# Reading a helical surface: a minibinder for an Asp23/Gls24 protein

The surface this binder covers is a largely nonpolar patch, formed by two helical stretches and their neighboring loops, with acidic side chains around the rim. It belongs to an Asp23/Gls24 family envelope stress response protein from Eubacteriales. All structures and binding changes described here are a computational model's predictions, not laboratory observations.

Target sequence: MQDNPLEQNDLGVIRYNEDVLKTMIGMTLSEVEGVAGFEGRSSGNLLNRKSVSHINKISIEEKNVTIELSIVVEYGLPLRDAAQNVQHKVREVIEAMTDLYVNAVNVTVAGLDIKD

Starting binder, 70 residues: MERPIIIKIFKLGKYYLVLYKKGDKFYIAVFKLEKNGKLEIFLNDKEFSEDKAKKYYKFAKKLIEELEKQ

The two are predicted to dock like this:
Amino acid sequence: MQDNPLEQNDLGVIRYNEDVLKTMIGMTLSEVEGVAGFEGRSSGNLLNRKSVSHINKISIEEKNVTIELSIVVEYGLPLRDAAQNVQHKVREVIEAMTDLYVNAVNVTVAGLDIKD
Amino acid sequence: MERPIIIKIFKLGKYYLVLYKKGDKFYIAVFKLEKNGKLEIFLNDKEFSEDKAKKYYKFAKKLIEELEKQ
Repeated sequence: MQDNPLEQNDLGVIRYNEDVLKTMIGMTLSEVEGVAGFEGRSSGNLLNRKSVSHINKISIEEKNVTIELSIVVEYGLPLRDAAQNVQHKVREVIEAMTDLYVNAVNVTVAGLDIKD
Repeated sequence: MERPIIIKIFKLGKYYLVLYKKGDKFYIAVFKLEKNGKLEIFLNDKEFSEDKAKKYYKFAKKLIEELEKQ
């Protein structure tokens, strides 16, 4: 039973919150070639309704993580390859940096970025 | 009985990032020390090769910088 004691009984306990995971995933997405529109980059020029690459949901249950992403891919690139690259990179970073297990990285291509 | 050898320490705000070695394996610890003395540990006990440790140490440093901006 924990009531905010200032004791060292829990020293060394690993804690991951959603904000840390979101930051890790955002940093990872910014490094994936062909992923566009993250943080509002593609506003107004998308083939679909206006959308940007973003994290839809992060579900954490004990040590298991499920991640749902919507990505905007640069027009003309192989969409399947882009989605798979995102899946692999996100899983790699999380499982390398944490003791969490990634159940799934579900990626939806929500739009194309056409930069004229 | 292997003693940890600290290779690098980086501190920004309340965040600490430590690269250390035990035997032939490398480890990275990232933690935040709160005012009440509570320690939040983000990374520990993951074993890395030297090359992977260099890679993920750089990533961890950027992560701390991003978290501090928030």

One target helix supplies Val20, Thr23, Met24 and Met27, and the other Glu92, Val93, Glu95, Ala96 and Met97. Ile14, Tyr16, Thr98 and Asp99 lie in loops. The binder faces them with its helix, a strand and the loop between the two. Each round mutates the running best, initially the starting binder, and is judged against it.

## 1. Phe59 to Lys

Phe59, on the binder's helix, rests against the target's Met24, Met27, Val93 and Met97. Can lysine take its place?

Result: Predicted affinity decreases, and Phe59 stays. The model finds no reliable placement for the mutant. A likely reason is that a charge is costly to bury among these nonpolar side chains.

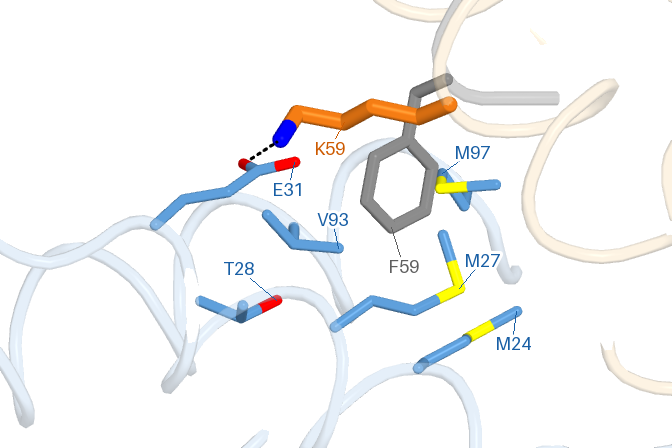
Phe59 to Lys near target Met24, Met27, Val93 and Met97, with the old side chain gray, the new one orange and target residues blue. Throughout, dashed lines are the polar contacts of just the one model drawn; the description keeps to bonds found in a majority of the models.

## 2. Leu43 to Lys

Leu43, in the binder's loop, touches target Met97. What does a positive charge do here?

Result: The score is about level, so the mutation is not kept. The binder shifts, Lys43 only grazes target Asp99, and binder Ile41 loses its contacts with target Gly12 and Arg15. This loop site appears to tolerate a charge.

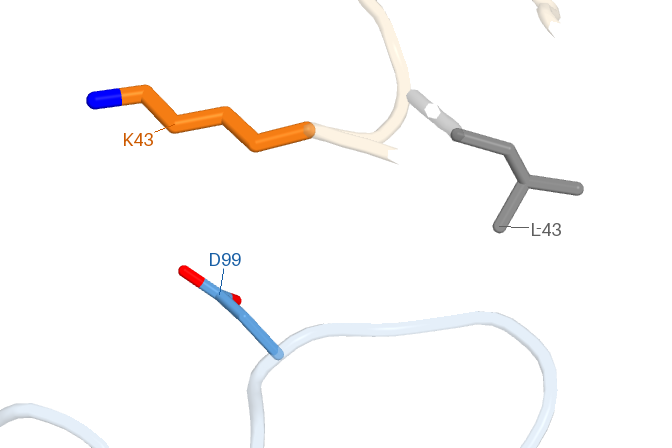
Leu43 to Lys beside target Asp99, with the old binder overlaid on the new pose.

## 3. Asn36 to Asp and Ala60 to Gly

The binder's loop residue Asn36 has no lasting target contact, and its helical Ala60 just brushes target Met97. Does changing both matter?

Result: Predicted affinity is essentially unchanged, and neither mutation is kept. Asp36 stays clear of the target and Gly60 still brushes Met97. Binder Ile41 loses its backbone hydrogen bond to target Arg15, with no evident net cost.

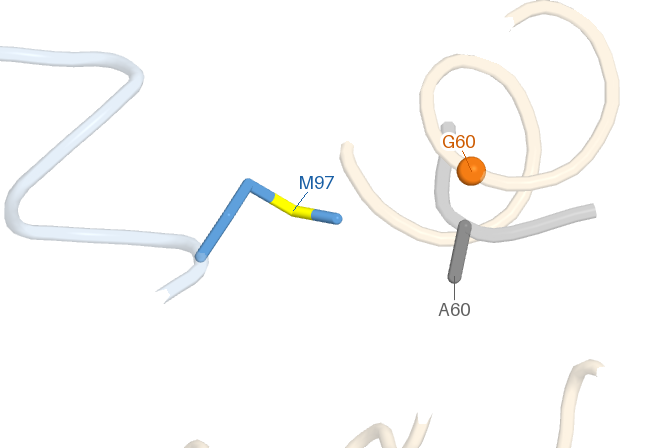
Ala60 to Gly beside target Met97.

## 4. Ile41 to Gln and Phe48 to Tyr

Ile41, on a binder strand, touches target Gly12 and shares a backbone hydrogen bond with target Arg15. Phe48, in the binder's loop, lies on target Ala96. How do more polar replacements fare?

Result: The modelled interaction gets stronger, and both mutations enter the running best. Gln41 lies against target Ile14, while Tyr48 keeps the Ala96 contact and hydrogen-bonds to its backbone. Binder Pro4, Ile6 and Val18 gain contacts near the target's N-terminus, though binder Leu43 leaves Met97. This round cannot divide the credit between the mutations.

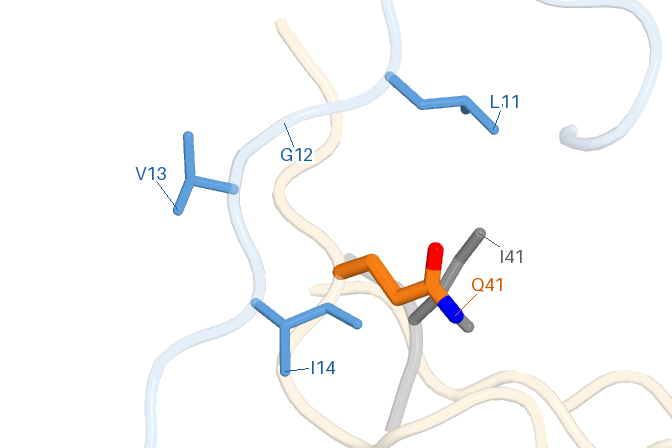
Ile41 to Gln near target Leu11, Gly12, Val13 and Ile14.

## 5. Ile6 to Val and Phe59 to Leu

Ile6, on the binder's first strand, touches target Asn4 and Leu6, while Phe59 sits among target Met24, Met27, Val93 and Met97. Will smaller nonpolar residues serve?

Result: The pair is inferior by the score and is discarded. Val6 hardly reaches its partners, and Leu59 loses Met24. Thinner packing is a plausible cause, although either mutation could be responsible.

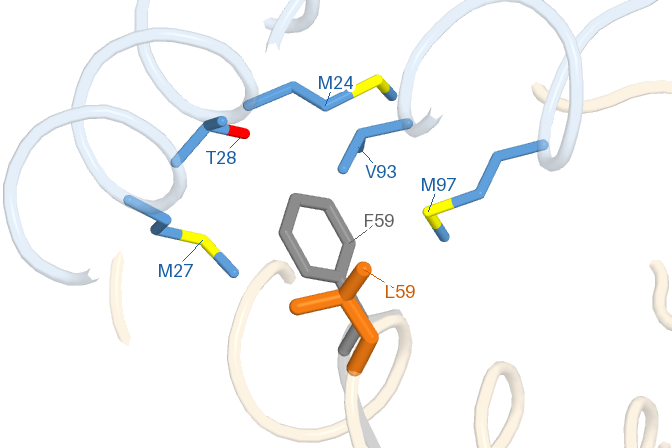
Phe59 to Leu among target Met24, Met27, Val93 and Met97.

## 6. Glu66 to Trp

Glu66, on the binder's helix, leans on target Thr23 and Met27. What happens with a large aromatic ring there?

Result: Predicted affinity decreases, so Glu66 remains. Trp66 keeps both contacts and adds target Gly26, but binder Gln70 loses its hydrogen bond to Thr23. The extra bulk may disturb the seating of the helix end.

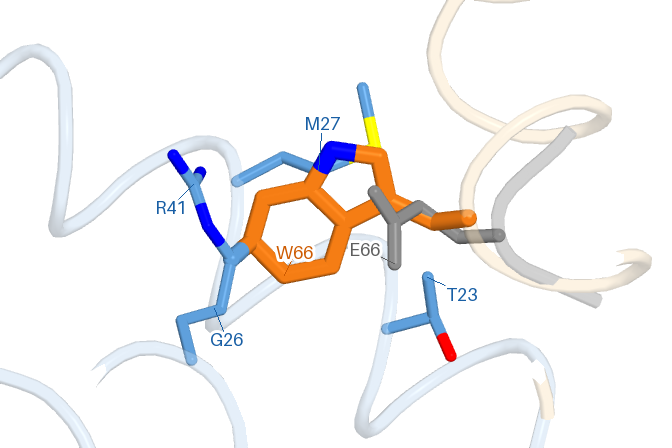
Glu66 to Trp near target Thr23, Gly26, Met27 and Arg41.

## 7. Ala60 to Gly

Binder Ala60 still makes only glancing contact with target Met97. What does glycine do on its own in the present running best?

Result: The modelled interaction gets weaker, and alanine is retained. Gly60 still grazes Met97, but binder Val18, Phe31 and Gln41 lose target Leu6, Leu11 and Ile14, respectively. Glycine may loosen the helix. Since round 3 was neutral, the cost seems to depend on the surrounding sequence.

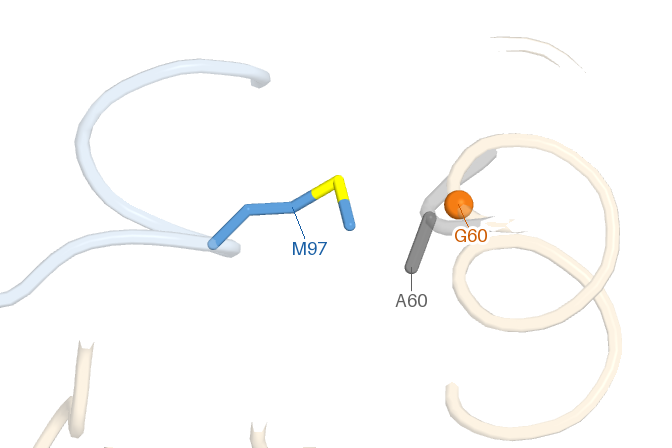
Ala60 to Gly next to target Met97.

## 8. Asn44 to Pro

Asn44, in the binder's loop, now touches target Thr98 and Asp99 and makes a backbone hydrogen bond with target Tyr16. How does proline compare?

Result: Predicted affinity increases, and Pro44 joins the running best. The hydrogen bond goes, as do contacts made by binder Ile6 and Phe31, but the ring nestles against Ile14, Tyr16, Thr98 and Asp99 of the target. Proline probably both fits between these loops and stiffens its own.

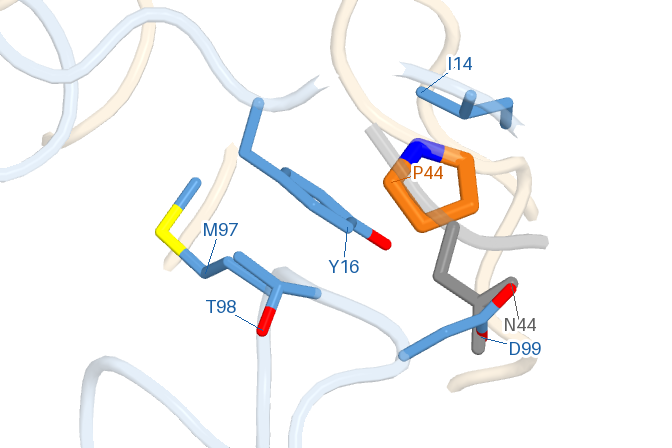
Asn44 to Pro among target Ile14, Tyr16, Thr98 and Asp99.

## 9. Leu63 to Gln

Leu63, on the binder's helix, sits against target Thr23, Met24 and Met27. Can a polar residue of similar size stand in?

Result: The modelled interaction gets much weaker, and the mutation is dropped. No dependable binding arrangement emerges. An amide probably fits this methionine-lined site poorly, giving up water with few hydrogen bonds in return.

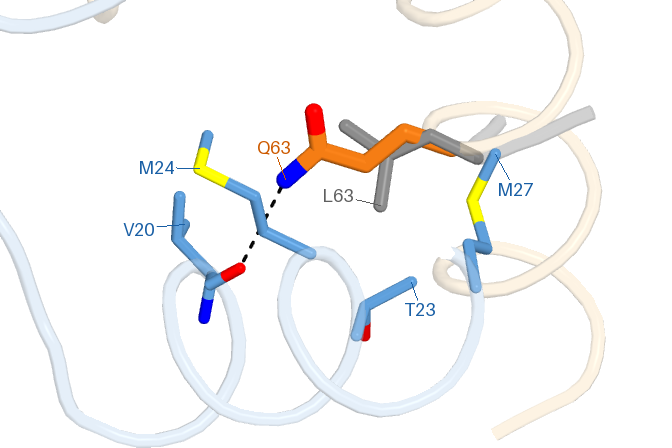
Leu63 to Gln near target Val20, Thr23, Met24 and Met27.

## 10. Lys46 to Glu

Lys46, in the binder's loop, hydrogen-bonds to the backbone of target Glu95 and Thr98 and touches target Ala96 and Met97. What follows from reversing its charge?

Result: This variant is inferior by the score, so lysine stays. Glu46 touches Met97 and Thr98 but makes neither hydrogen bond. Carbonyl oxygens at a helix's C-terminal end welcome a positive donor, whereas a carboxylate is probably repelled.

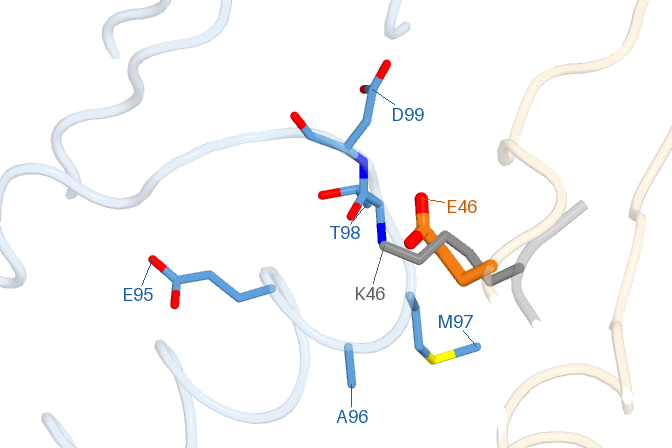
Lys46 to Glu beside target Glu95, Ala96, Met97, Thr98 and Asp99.

## 11. Phe42 to Leu

Phe42, in the binder's loop, rests on target Val20. What if leucine replaces the ring?

Result: Predicted affinity increases, and Leu42 is carried forward. It leaves Val20 and only skims target Ile14 and Tyr16, so the contacts do not explain the gain.

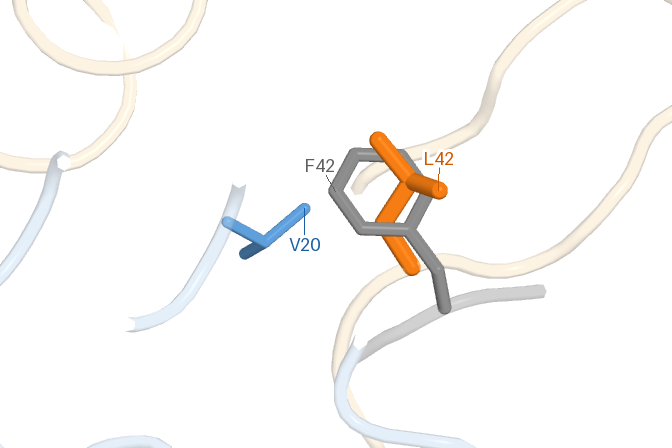
Phe42 to Leu near target Val20.

## 12. Pro44 to Leu

Binder Pro44 contacts target Ile14, Tyr16, Thr98 and Asp99. Would another nonpolar residue do the same job?

Result: The modelled interaction weakens, and proline remains. Leu44 keeps the other partners but loses Thr98. Proline's compact shape or backbone restraint seems to matter beyond its nonpolar character.

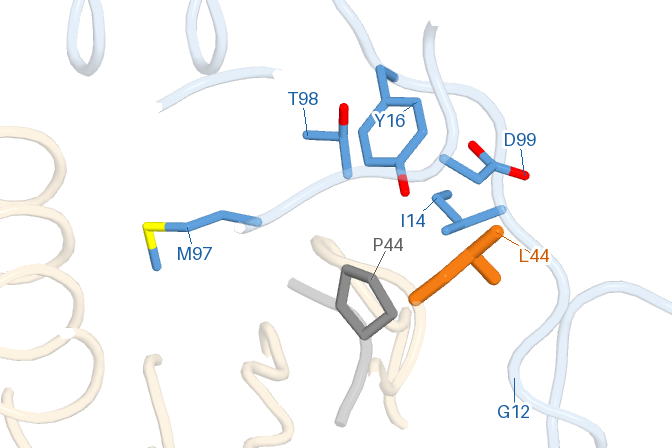
Pro44 to Leu among target Ile14, Tyr16, Thr98 and Asp99.

## 13. Leu63 to Ile

Binder Leu63 lies on target Thr23, Met24 and Met27. Does the site distinguish it from its isomer?

Result: Predicted affinity decreases sharply, and Leu63 is retained. Ile63 touches the same residues, but binder Glu66 loses Met27 and binder Gln70 loses its hydrogen bond to Thr23. Branching next to the backbone may change how the helix sits. With round 9, this suggests that shape matters as well as polarity.

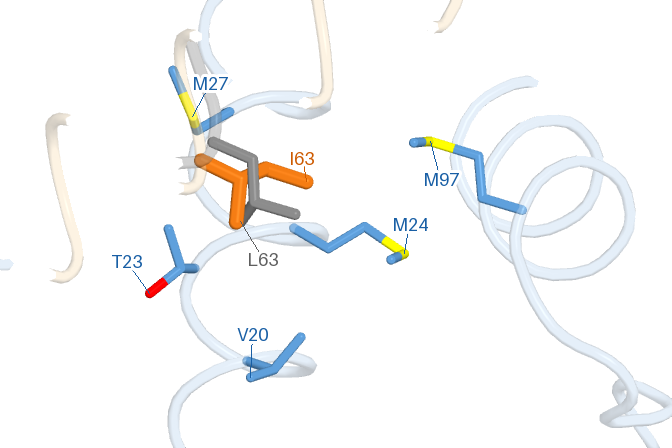
Leu63 to Ile against target Thr23, Met24 and Met27.

## 14. Leu42 to Glu and Leu63 to Ile

Binder Leu42 skims target Ile14 and Tyr16, while binder Leu63 covers target Thr23, Met24 and Met27. What happens when both change?

Result: The pair is inferior by the score and is set aside. Glu42 hydrogen-bonds to target Asn17 and Ile63 keeps leucine's partners. Binder Leu67 gains target Asp19, but the Gln70 hydrogen bond again disappears. The decline is milder than with Ile63 alone, so Glu42 may partly compensate.

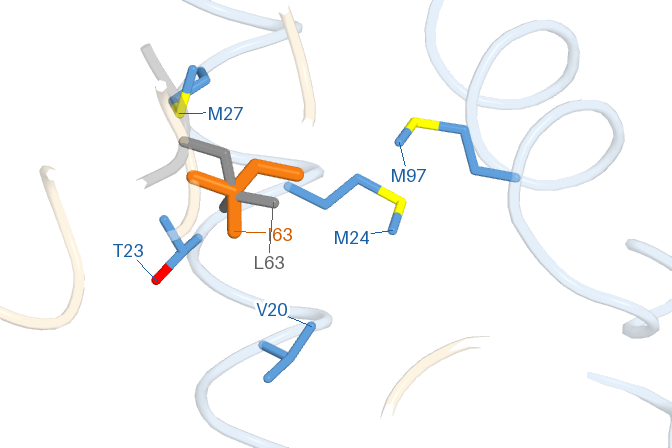
Leu63 to Ile near target Val20, Thr23, Met24, Met27 and Met97.

## 15. Tyr56 to Trp

Tyr56, on the binder's helix, covers target Ala96 and Met97. What does a larger ring system do?

Result: The modelled interaction holds about steady, and Tyr56 stays. Trp56 additionally reaches target Glu92 and Val93. There appears to be room here, but wider contact brings no clear reward.

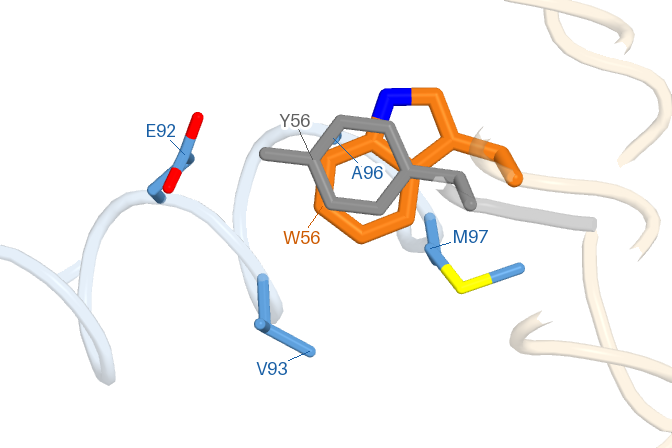
Tyr56 to Trp beside target Glu92, Val93, Ala96 and Met97.

## 16. Tyr27 to Phe

Tyr27, on a binder strand, has no persistent contact with the target. Does its hydroxyl matter?

Result: Predicted affinity hardly moves, and the running best is unchanged. Phe27 also stays off the interface, which probably explains the indifference.

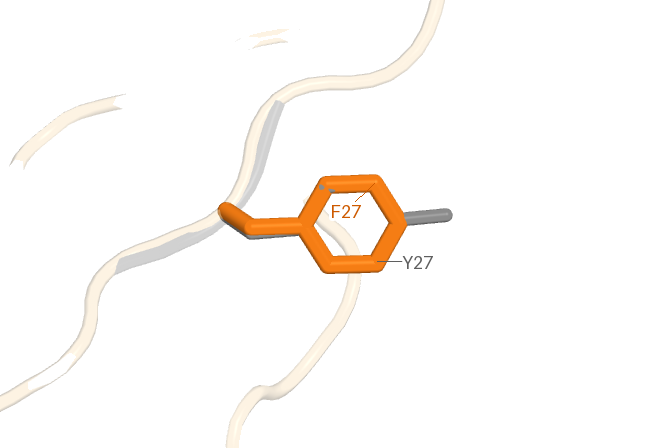
Tyr27 to Phe, with the old binder overlaid on the new pose and no target residue near enough to draw.

## 17. Pro44 to Ile and Leu67 to Ile

Binder Pro44 touches target Ile14, Tyr16, Thr98 and Asp99, and Leu67, on the binder's helix, touches target Val20 and Thr23. How does isoleucine fare at both sites?

Result: The modelled interaction gets far weaker, and neither mutation is kept. Ile44 loses Ile14 and Tyr16, while Ile67 scarcely reaches its partners. Both sites lose packing, so neither can be blamed alone.

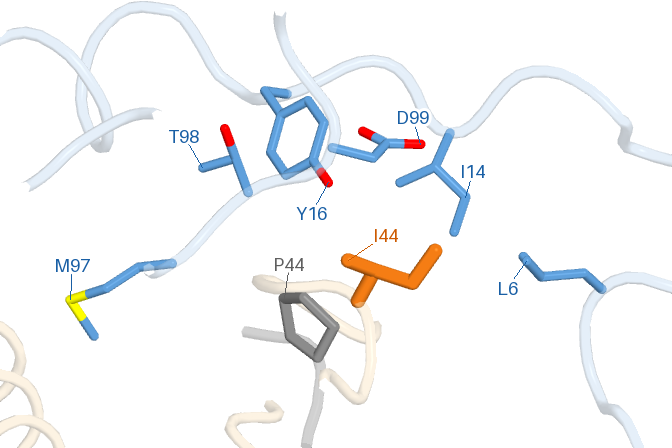
Pro44 to Ile near target Ile14, Tyr16, Thr98 and Asp99.

## 18. Tyr48 to Phe

Binder Tyr48 lies on target Ala96 and hydrogen-bonds to its backbone. What is the effect of removing the hydroxyl?

Result: The score is much the same, and Tyr48 stays. Phe48 keeps the packing without the hydrogen bond, so that bond seems to add little. Gln41 may therefore have driven the gain in round 4, although the binder has changed since then.

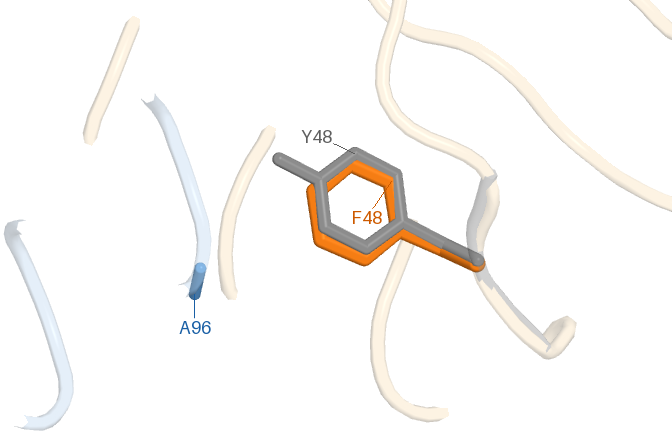
Tyr48 to Phe beside target Ala96, with the old binder overlaid on the new pose.

## What this target wants

The best design overall emerges in round 11 and carries Ile41 to Gln, Phe42 to Leu, Asn44 to Pro and Phe48 to Tyr. It is far superior to the start by the score, and its interface is predicted with confidence.

Final binder: MERPIIIKIFKLGKYYLVLYKKGDKFYIAVFKLEKNGKLEQLLPDKEYSEDKAKKYYKFAKKLIEELEKQ

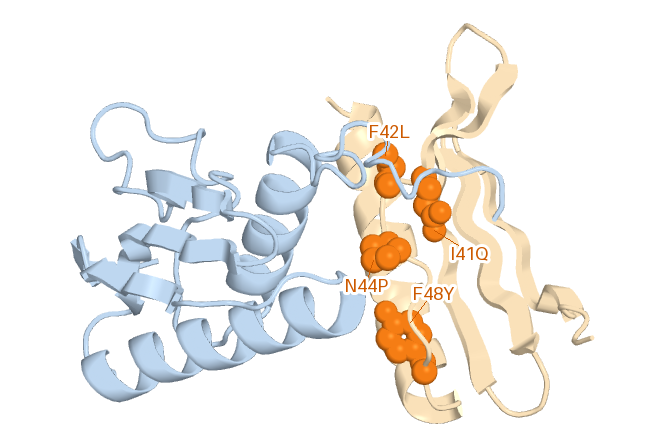
The final complex, with the target pale blue, the binder pale orange and side chains that differ from the start as orange spheres.

The predictions favor a nonpolar core on the binder's helix: Phe59 against target Met24, Met27, Val93 and Met97, and Leu63 against target Thr23, Met24 and Met27. Around it, binder Leu67 covers target Val20 and Thr23, and either tyrosine or tryptophan at 56 covers target Ala96 and Met97. At the rim, binder Lys55 forms a salt bridge with target Glu92, and binder Gln70 hydrogen-bonds to target Thr23, though neither was mutated.

In the binder's loop, the predictions favor proline at 44 between the target's loops, lysine at 46 facing the backbone of target Glu95 and Thr98, and leucine over phenylalanine at 42. Either aromatic residue tried at 48 serves against target Ala96.

They disfavor lysine at binder position 59, glutamine or isoleucine at 63, glutamate at 46, leucine at 44, tryptophan at 66 and, depending on context, glycine at 60. Fitting the shape and charge of this surface appears to matter more than touching more of it.